Q: What is the target?

A: It is a lipoyl-binding domain-containing protein from Moraxella catarrhalis, possibly just one domain of it. The site is an acidic patch of strands and adjoining loops.

Q: Here is the target sequence: MAEIKAPVFPESVQDGTIVEWHVAEGEAVSRDQLLAEVETDKVVLEIVAPDDGVITSIVKNVDDTVLSAEVVAIFEAGASASAGEAPSKDGELSKDEADKGTTIDPASVAAPVQPITHF

And the starting binder: SMSARERRRAERAGERFLRYYARWRDGGDPDAFRKMRRIARLSEAYRYYNYRRFRREGMAEEYLRIRRLLLQ

Predicted complex (target, then binder):
């Protein structure tokens, strides 16, 4: 069992938010595979697998705050990355969704009540 | 000059920004405000995508007001 940690953050950065996980618990991963993304004030940082293995537990989830070098997942190194095929879910890398992500009903997102600002 | 990956990342950040905005607006959630600020400060591309989203919905001035607040 090994720990997957967030990278060390630049000195001016105190924390980040996990904004995406690209893999799930129980999933086989390959060395250097992108696992998660951490959004900070300065940069988006990537968390990659340090070795072949299987993700056994995800400790920090999407939208969680993470600190420099904090444990985000547990994995078992040396497990075969070829253990079965990827889940049959539609794992296609975001085929460039032409204009789907931009046209959402604004009413639910931009409610007209603004309690904290006076402009 | 943005790569396709950077563009998709910026687009997803815009989606999160809208969810954070709703939380902050509805309940004054300071954590949501901080996350909005992080997105706004991270790059000019993220600010541009957010502006375009709000502008398309007729809310360009609301966005500019919020952005000024976030960048103080």
């Amino acid at each position: 069992m090994a720990e997957i940690k967030a990278p060390v953050f630049p000195e001016s950065v105190q924390d980040g938010t996990i904004v995406e996980w690209h893999v799930a618990e129980g999933e086989a991963v390959s060395r250097d595979q992108l696992l998660a993304e951490v959004e900070t004030d300065k940069v988006v940082l990537e968390i990659v697998a340090p070795d072949d293995g299987v993700i056994t537990s995800i400790v920090k989830n999407v939208d969680d705050t993470v600190l420099s070098a904090e444990v985000v997942a547990i994995f078992e190194a040396g497990a075969s990355a070829s253990a079965g095929e990827a889940p049959s879910k539609d794992g296609e890398l975001s085929k460039d969704e032409a204009d789907k992500g931009t046209t959402i009903d604004p009413a639910s997102v931009a409610a007209p009540v603004q309690p904290i600002t006076h402009f | 000059s943005m790569s396709a990956r950077e563009r998709r990342r910026a687009e997803r950040a815009g989606e999160r920004f809208l969810r954070y905005y709703a939380r902050w607006r509805d309940g004054g959630d300071p954590d949501a405000f901080r996350k909005m600020r992080r997105i706004a400060r991270l790059s000019e591309a993220y600010r541009y995508y957010n502006y375009r989203r709000f502008r398309r919905e007729g809310m360009a001035e609301e966005y500019l007001r919020i952005r000024r607040l976030l960048l103080q």

How do they meet?

A: Every structure and outcome here is a model's prediction, with nothing measured in a lab. On binder helix 1, R5, R9, R12, R16 and R23 form salt bridges along target E46, E37, E20, E39 and D63. On helix 2, binder R34, K35 and R38 reach target D15, T17, D41 and D63, while L42 rests on target E39, K42 and V43. This is the working design until another improves on it.

Q: What do the binder mutations R25F, L42K and E57F do?

A: Computed binding goes down sharply, with no reliable pose. Lysine replaces a packing leucine and may repel target K42, though the other mutations could contribute.

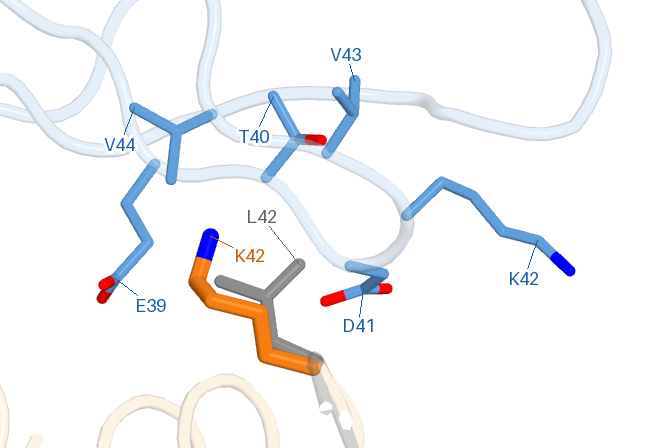
L42K overlaid near target E39, K42 and V43, with the old side chain gray, the new orange and target residues blue, as in all close-ups. Here and below, any dashes link polar atoms that lie close in one sampled model; the text counts only contacts that most of the models share.

Q: And R34F with Y46D?

A: Predicted affinity falls, and the pose becomes uncertain. Phenylalanine cannot keep the salt bridge to target D15, and the aspartate may be unwelcome near target E39.

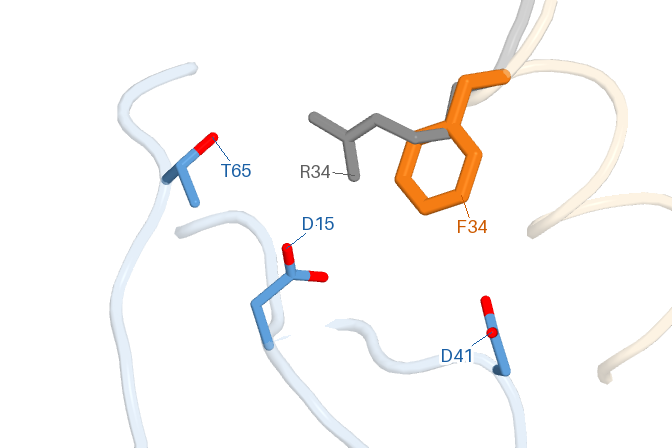
R34F overlaid beside target D15 and D41.

Q: What about A13I, K35S and Y46H?

A: The design is a far poorer predicted binder, without a dependable pose. Binder K35 lies against target T17 and bonds to D63, and serine is probably too short to do either. Isoleucine may also crowd target E39.

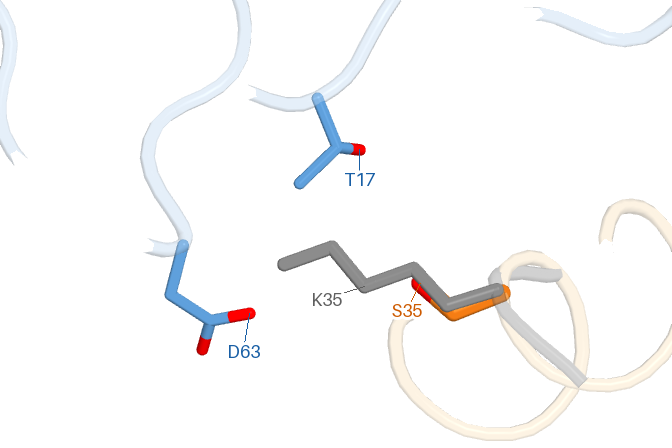
K35S overlaid beside target T17 and D63.

Q: How do Y21I, A22N and R56Y fare?

A: They are predicted to weaken binding. None of these positions holds a steady contact, so the cause is unclear. The pose shifts, pairing binder R19 with target D63 but pulling binder L42 off target K42 and V43.

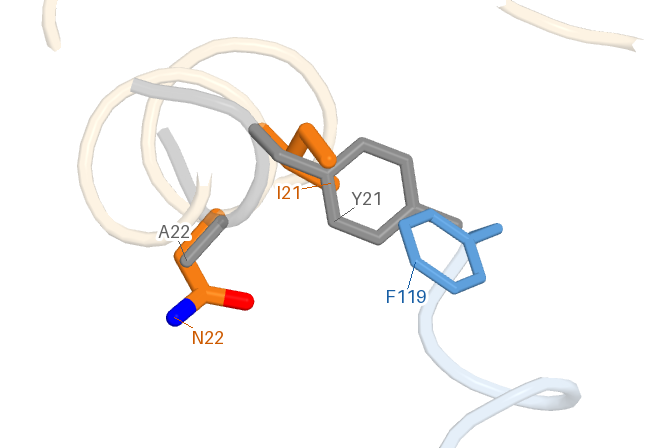
Y21I and A22N overlaid, with target F119.

Q: And A22S, R53Y and L69F?

A: Computed binding stays about level despite a shifted pose. Only binder R53 even grazes the target, at G101, and no replacement makes steady contact. The working design stays.

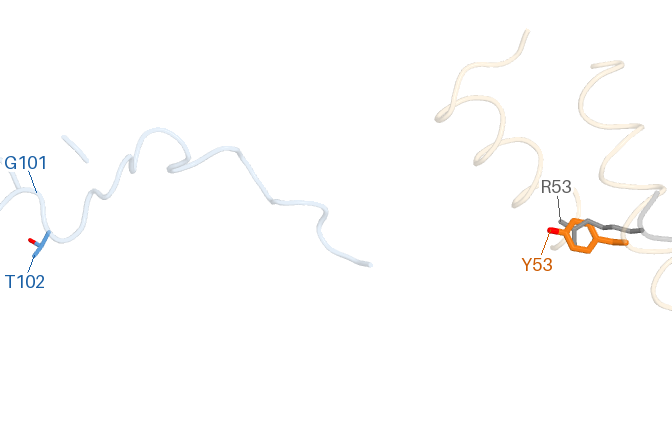
R53Y near target G101 and T102.

Q: What happens with R12Q, L42Y and Y46F?

A: The design is less likely to bind, by the model, and its placement is unsure. Glutamine gives up the salt bridge to target E20, and tyrosine may fit poorly where leucine sat.

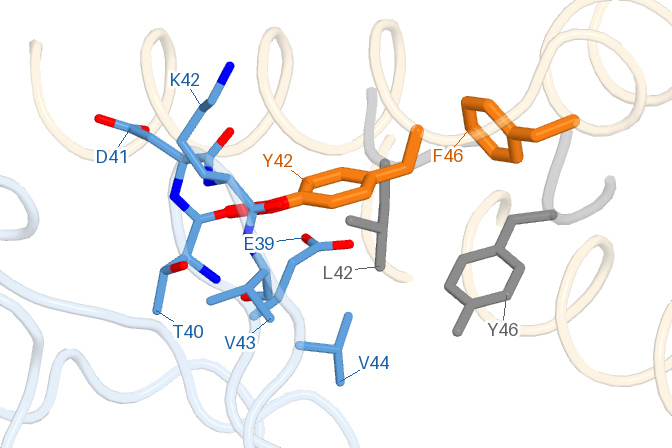
L42Y and Y46F near target E39, K42, V43 and V44.

Q: What about R9H, R25F and L42H?

A: Predicted affinity hardly moves, so they are not kept. Binder H9 trades salt bridges for a hydrogen bond to target E37 and still touches V44, while H42 makes only glancing contact. In the shifted pose, binder R8 pairs with target E20 and E37, and R19 with target D63, perhaps compensating. R25F is tolerated here.

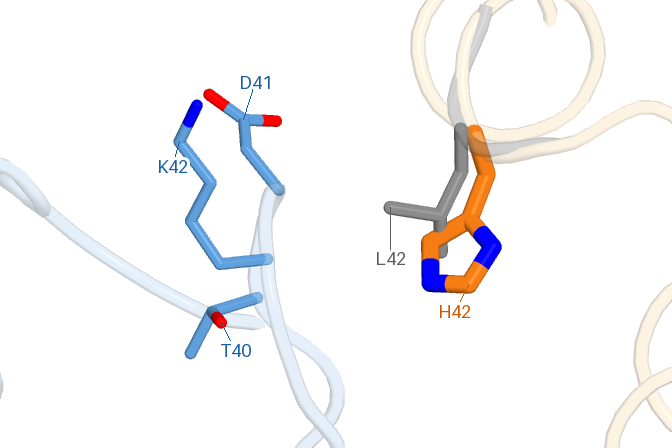
L42H overlaid beside target T40, D41 and K42.

Q: And R38L with E57R?

A: Computed binding drops steeply, and no pose is trustworthy. Binder R38 bridges target D15 and D41, hydrogen-bonds to T17 and lies across E39 to D41. Leucine probably covers too little of this surface.

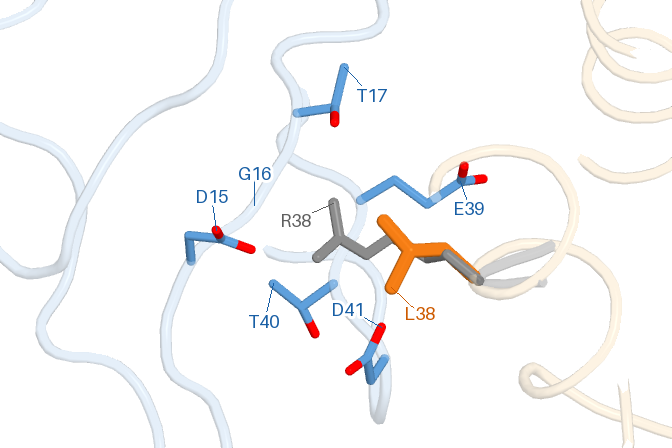
R38L overlaid among target D15, T17, E39 and D41.

Q: What do A22L, R34K and L42I do?

A: They are predicted to strengthen binding, and this becomes the working design. Lysine preserves the salt bridge to target D15, binder L22 makes no steady contact, and I42 packs against target E39 as the pose shifts. These contacts do not explain the gain.

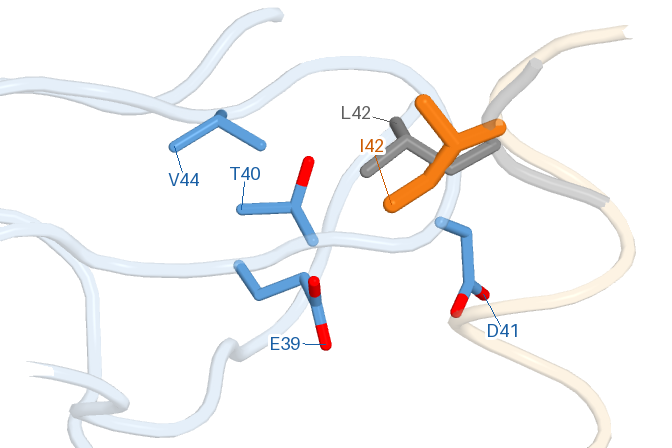
L42I overlaid beside target E39 and V44.

Q: What about S1E and R38K?

A: Predicted affinity falls a long way, leaving no clear pose. Binder S1 has no steady contact, so suspicion falls on position 38. Lysine keeps the charge but lacks arginine's flat end, which may matter for lying across the target.

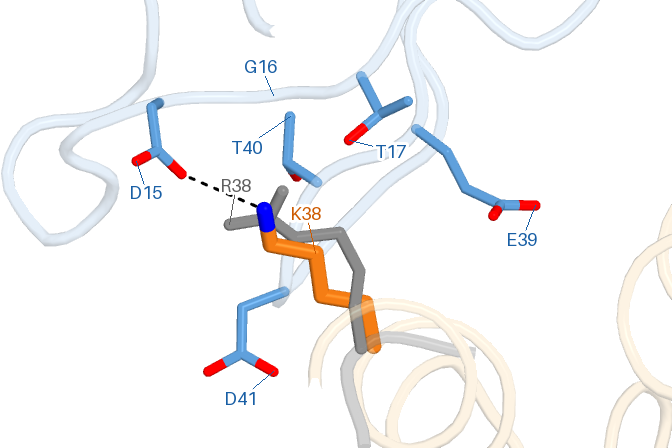
R38K among target D15, G16, T17 and D41.

Q: And R7K, Y51D and A60V?

A: The design is much less likely to bind, by the model, and has no settled pose. None of the original residues steadily touches the target, so contacts offer no explanation. The binder's own fold may suffer.

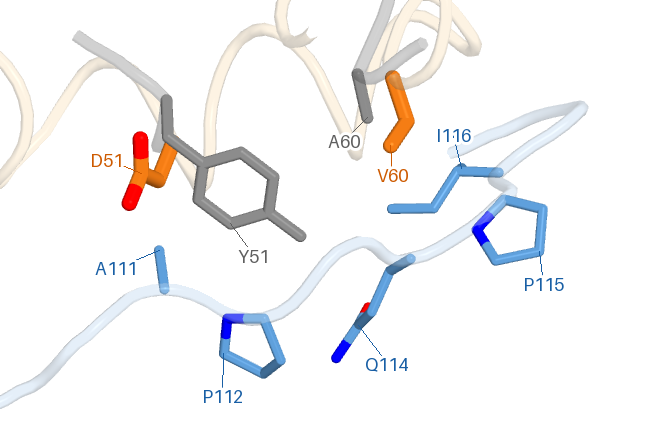
Y51D and A60V overlaid near target A111, P112 and P115.

Q: How do A13N, R23Q and A45Q fare?

A: Computed binding goes far down, with the pose in doubt. Binder R23 loses the charge that pairs with target D63, and asparagine adds bulk near target E39. Either could matter.

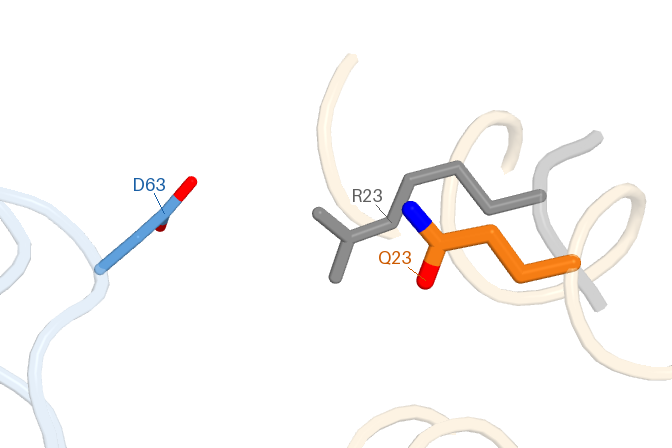
R23Q beside target D63.

Q: What about R16M with Y51D?

A: The pair makes a much poorer predicted binder, with no firm placement. Methionine might mimic arginine's packing against target V19 but cannot form its salt bridge to E39. Y51D also appears in an earlier steep fall, so it may share the blame.

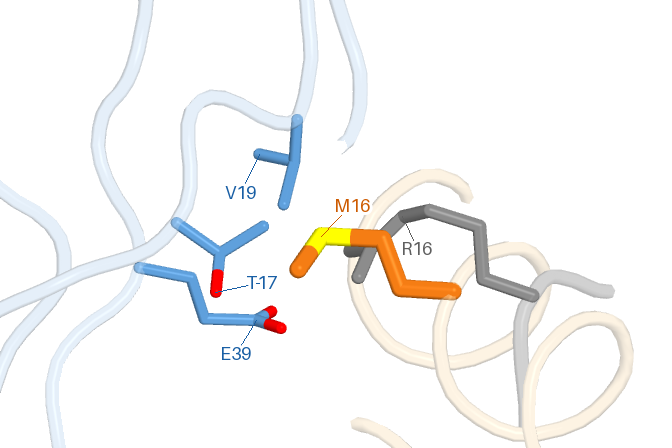
R16M overlaid beside target V19 and E39.

Q: And L18M with R38W?

A: Predicted affinity rises, and both enter the working design. Binder W38 gives up arginine's polar bonds but spreads over target D15, G16 and E39 to D41. Given the leucine and lysine results, a broad, flat side chain seems to suit this spot, though M18, without steady contact, could help indirectly.

As the pose shifts, binder I39, R41 and Y46 engage target E39, D41 and V44, respectively. Binder Y20 and K35 lose hydrogen bonds to target D63.

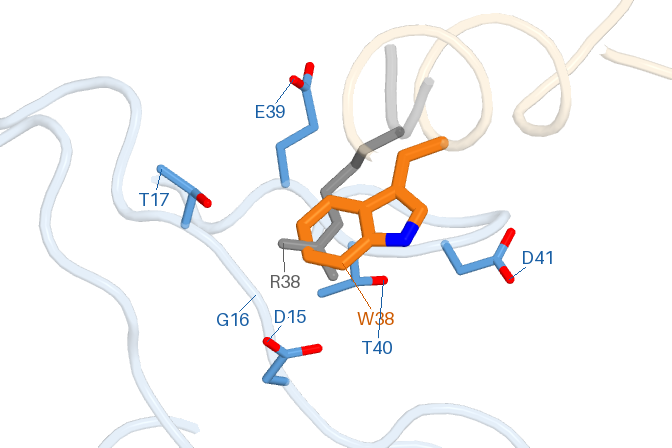
R38W among target D15, G16, E39, T40 and D41.

Q: What do Q8, M42 and E67 bring, through R8Q, I42M and R67E?

A: Computed binding goes up, and the working design takes all three. Isoleucine touches target E39 and K42, whereas the longer, flexible methionine lies along target K42, V43 and V44. That nonpolar packing plausibly helps, although it is not tested separately. The other two make no steady contact, and the shifted pose loses binder R41's salt bridge and Y46's packing.

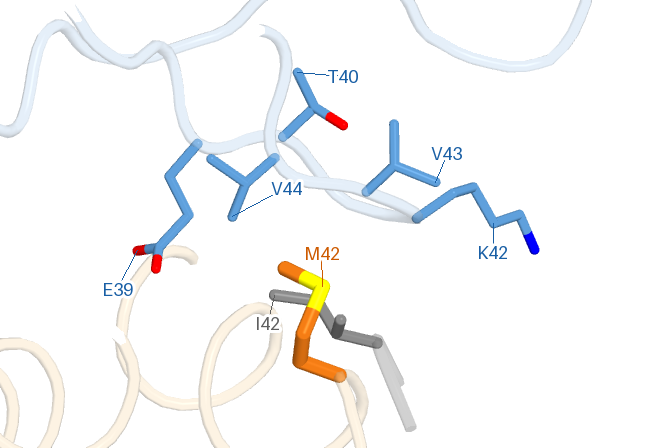
I42M beside target K42, V43 and V44.

Q: What about R9E, R16E and M42L?

A: They are predicted to weaken binding greatly, and no convincing pose remains. Glutamates replace the arginines paired with target E37, E46 and E39, probably turning attraction into repulsion. Leucine, present in the starting binder, is a less likely culprit.

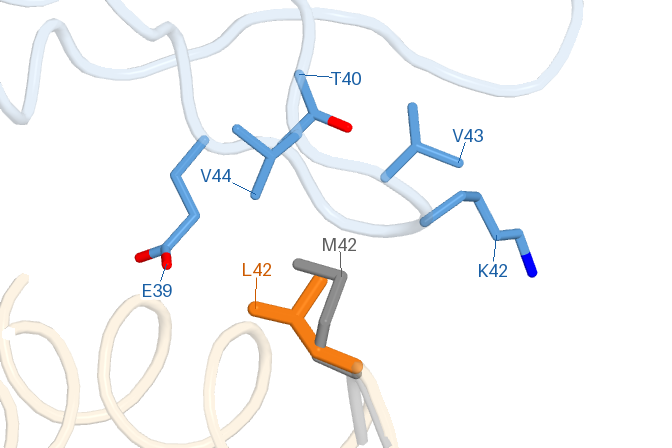
M42L overlaid beside target K42, V43 and V44.

Q: And R9D with R16Y?

A: Predicted affinity plunges, and the pose is unresolved. Both arginines' salt bridges go again, and aspartate brings negative charge toward target E37 and E46, likely a harsher change than the histidine tolerated earlier.

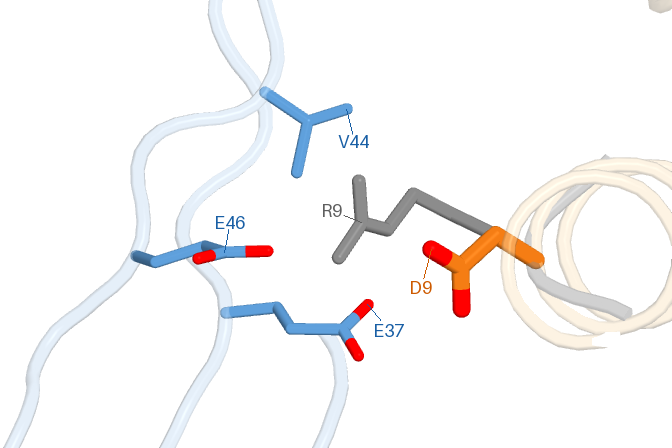
R9D overlaid beside target E37, V44 and E46.

Q: How do R5M, A13Y and I39H fare?

A: By the model, the design is far less likely to bind and cannot be placed reliably. Methionine drops the salt bridge to target E46, while the new rings may crowd target E39, which the old side chains only brush.

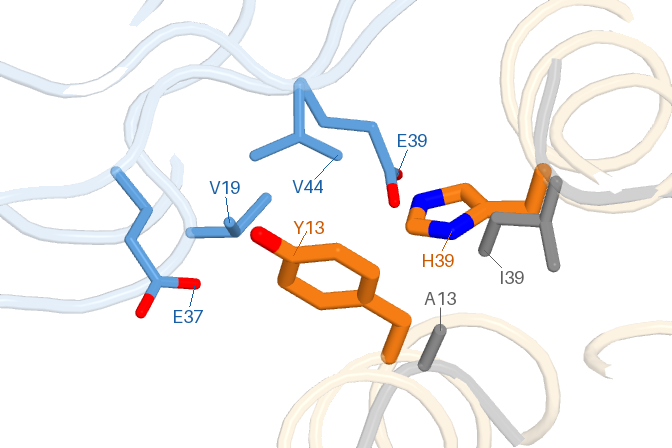
A13Y and I39H overlaid near target V19, E37 and E39.

Q: What about R5V with K34E?

A: Computed binding falls heavily, with no secure pose. The salt bridges to target E46 and D15 both lose their positive partner, and the glutamate probably repels D15.

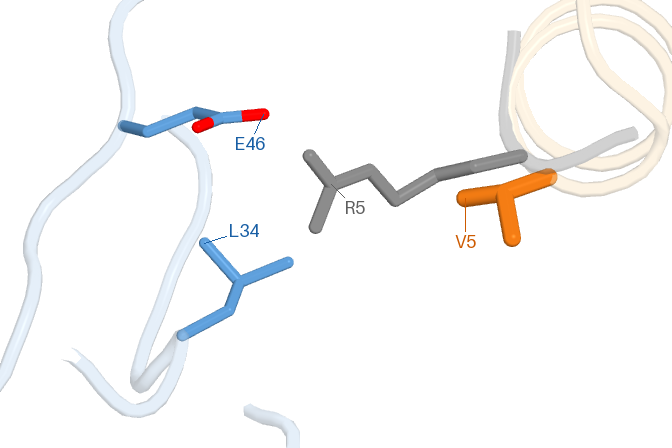
R5V overlaid beside target L34 and E46.

Q: Which design is best overall?

A: The working design carrying R8Q, L18M, A22L, R34K, R38W, L42M and R67E. It is a far better predicted binder than the start, with a confidently modelled interface.

Its sequence is: SMSARERQRAERAGERFMRYYLRWRDGGDPDAFKKMRWIARMSEAYRYYNYRRFRREGMAEEYLRIERLLLQ

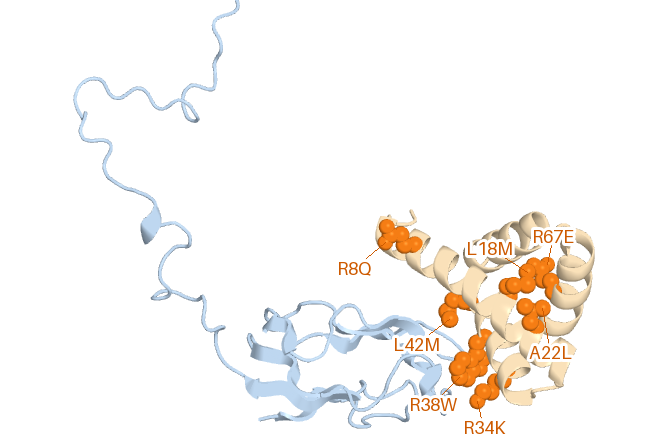
The final complex, with the target pale blue, the binder pale orange and the changed side chains as orange spheres.

Q: What does this target want from a binder?

A: The predictions favor positive side chains along its acidic surface: binder R5 at target E46, R9 at E37 and E46, R12 at E20 and E37, R16 at E39, R23 at D63, and K34 at D15. Binder K35 adds packing against target T17. They also favor a broad, flat residue at binder position 38, such as tryptophan, and a flexible nonpolar one at 42, such as methionine, reaching target K42 to V44.

They disfavor acids at binder positions 9, 16 and 34, leucine or lysine at 38, anything larger than alanine at 13, and aspartate at 51. Since mutations always come in groups, each of these preferences is an inference.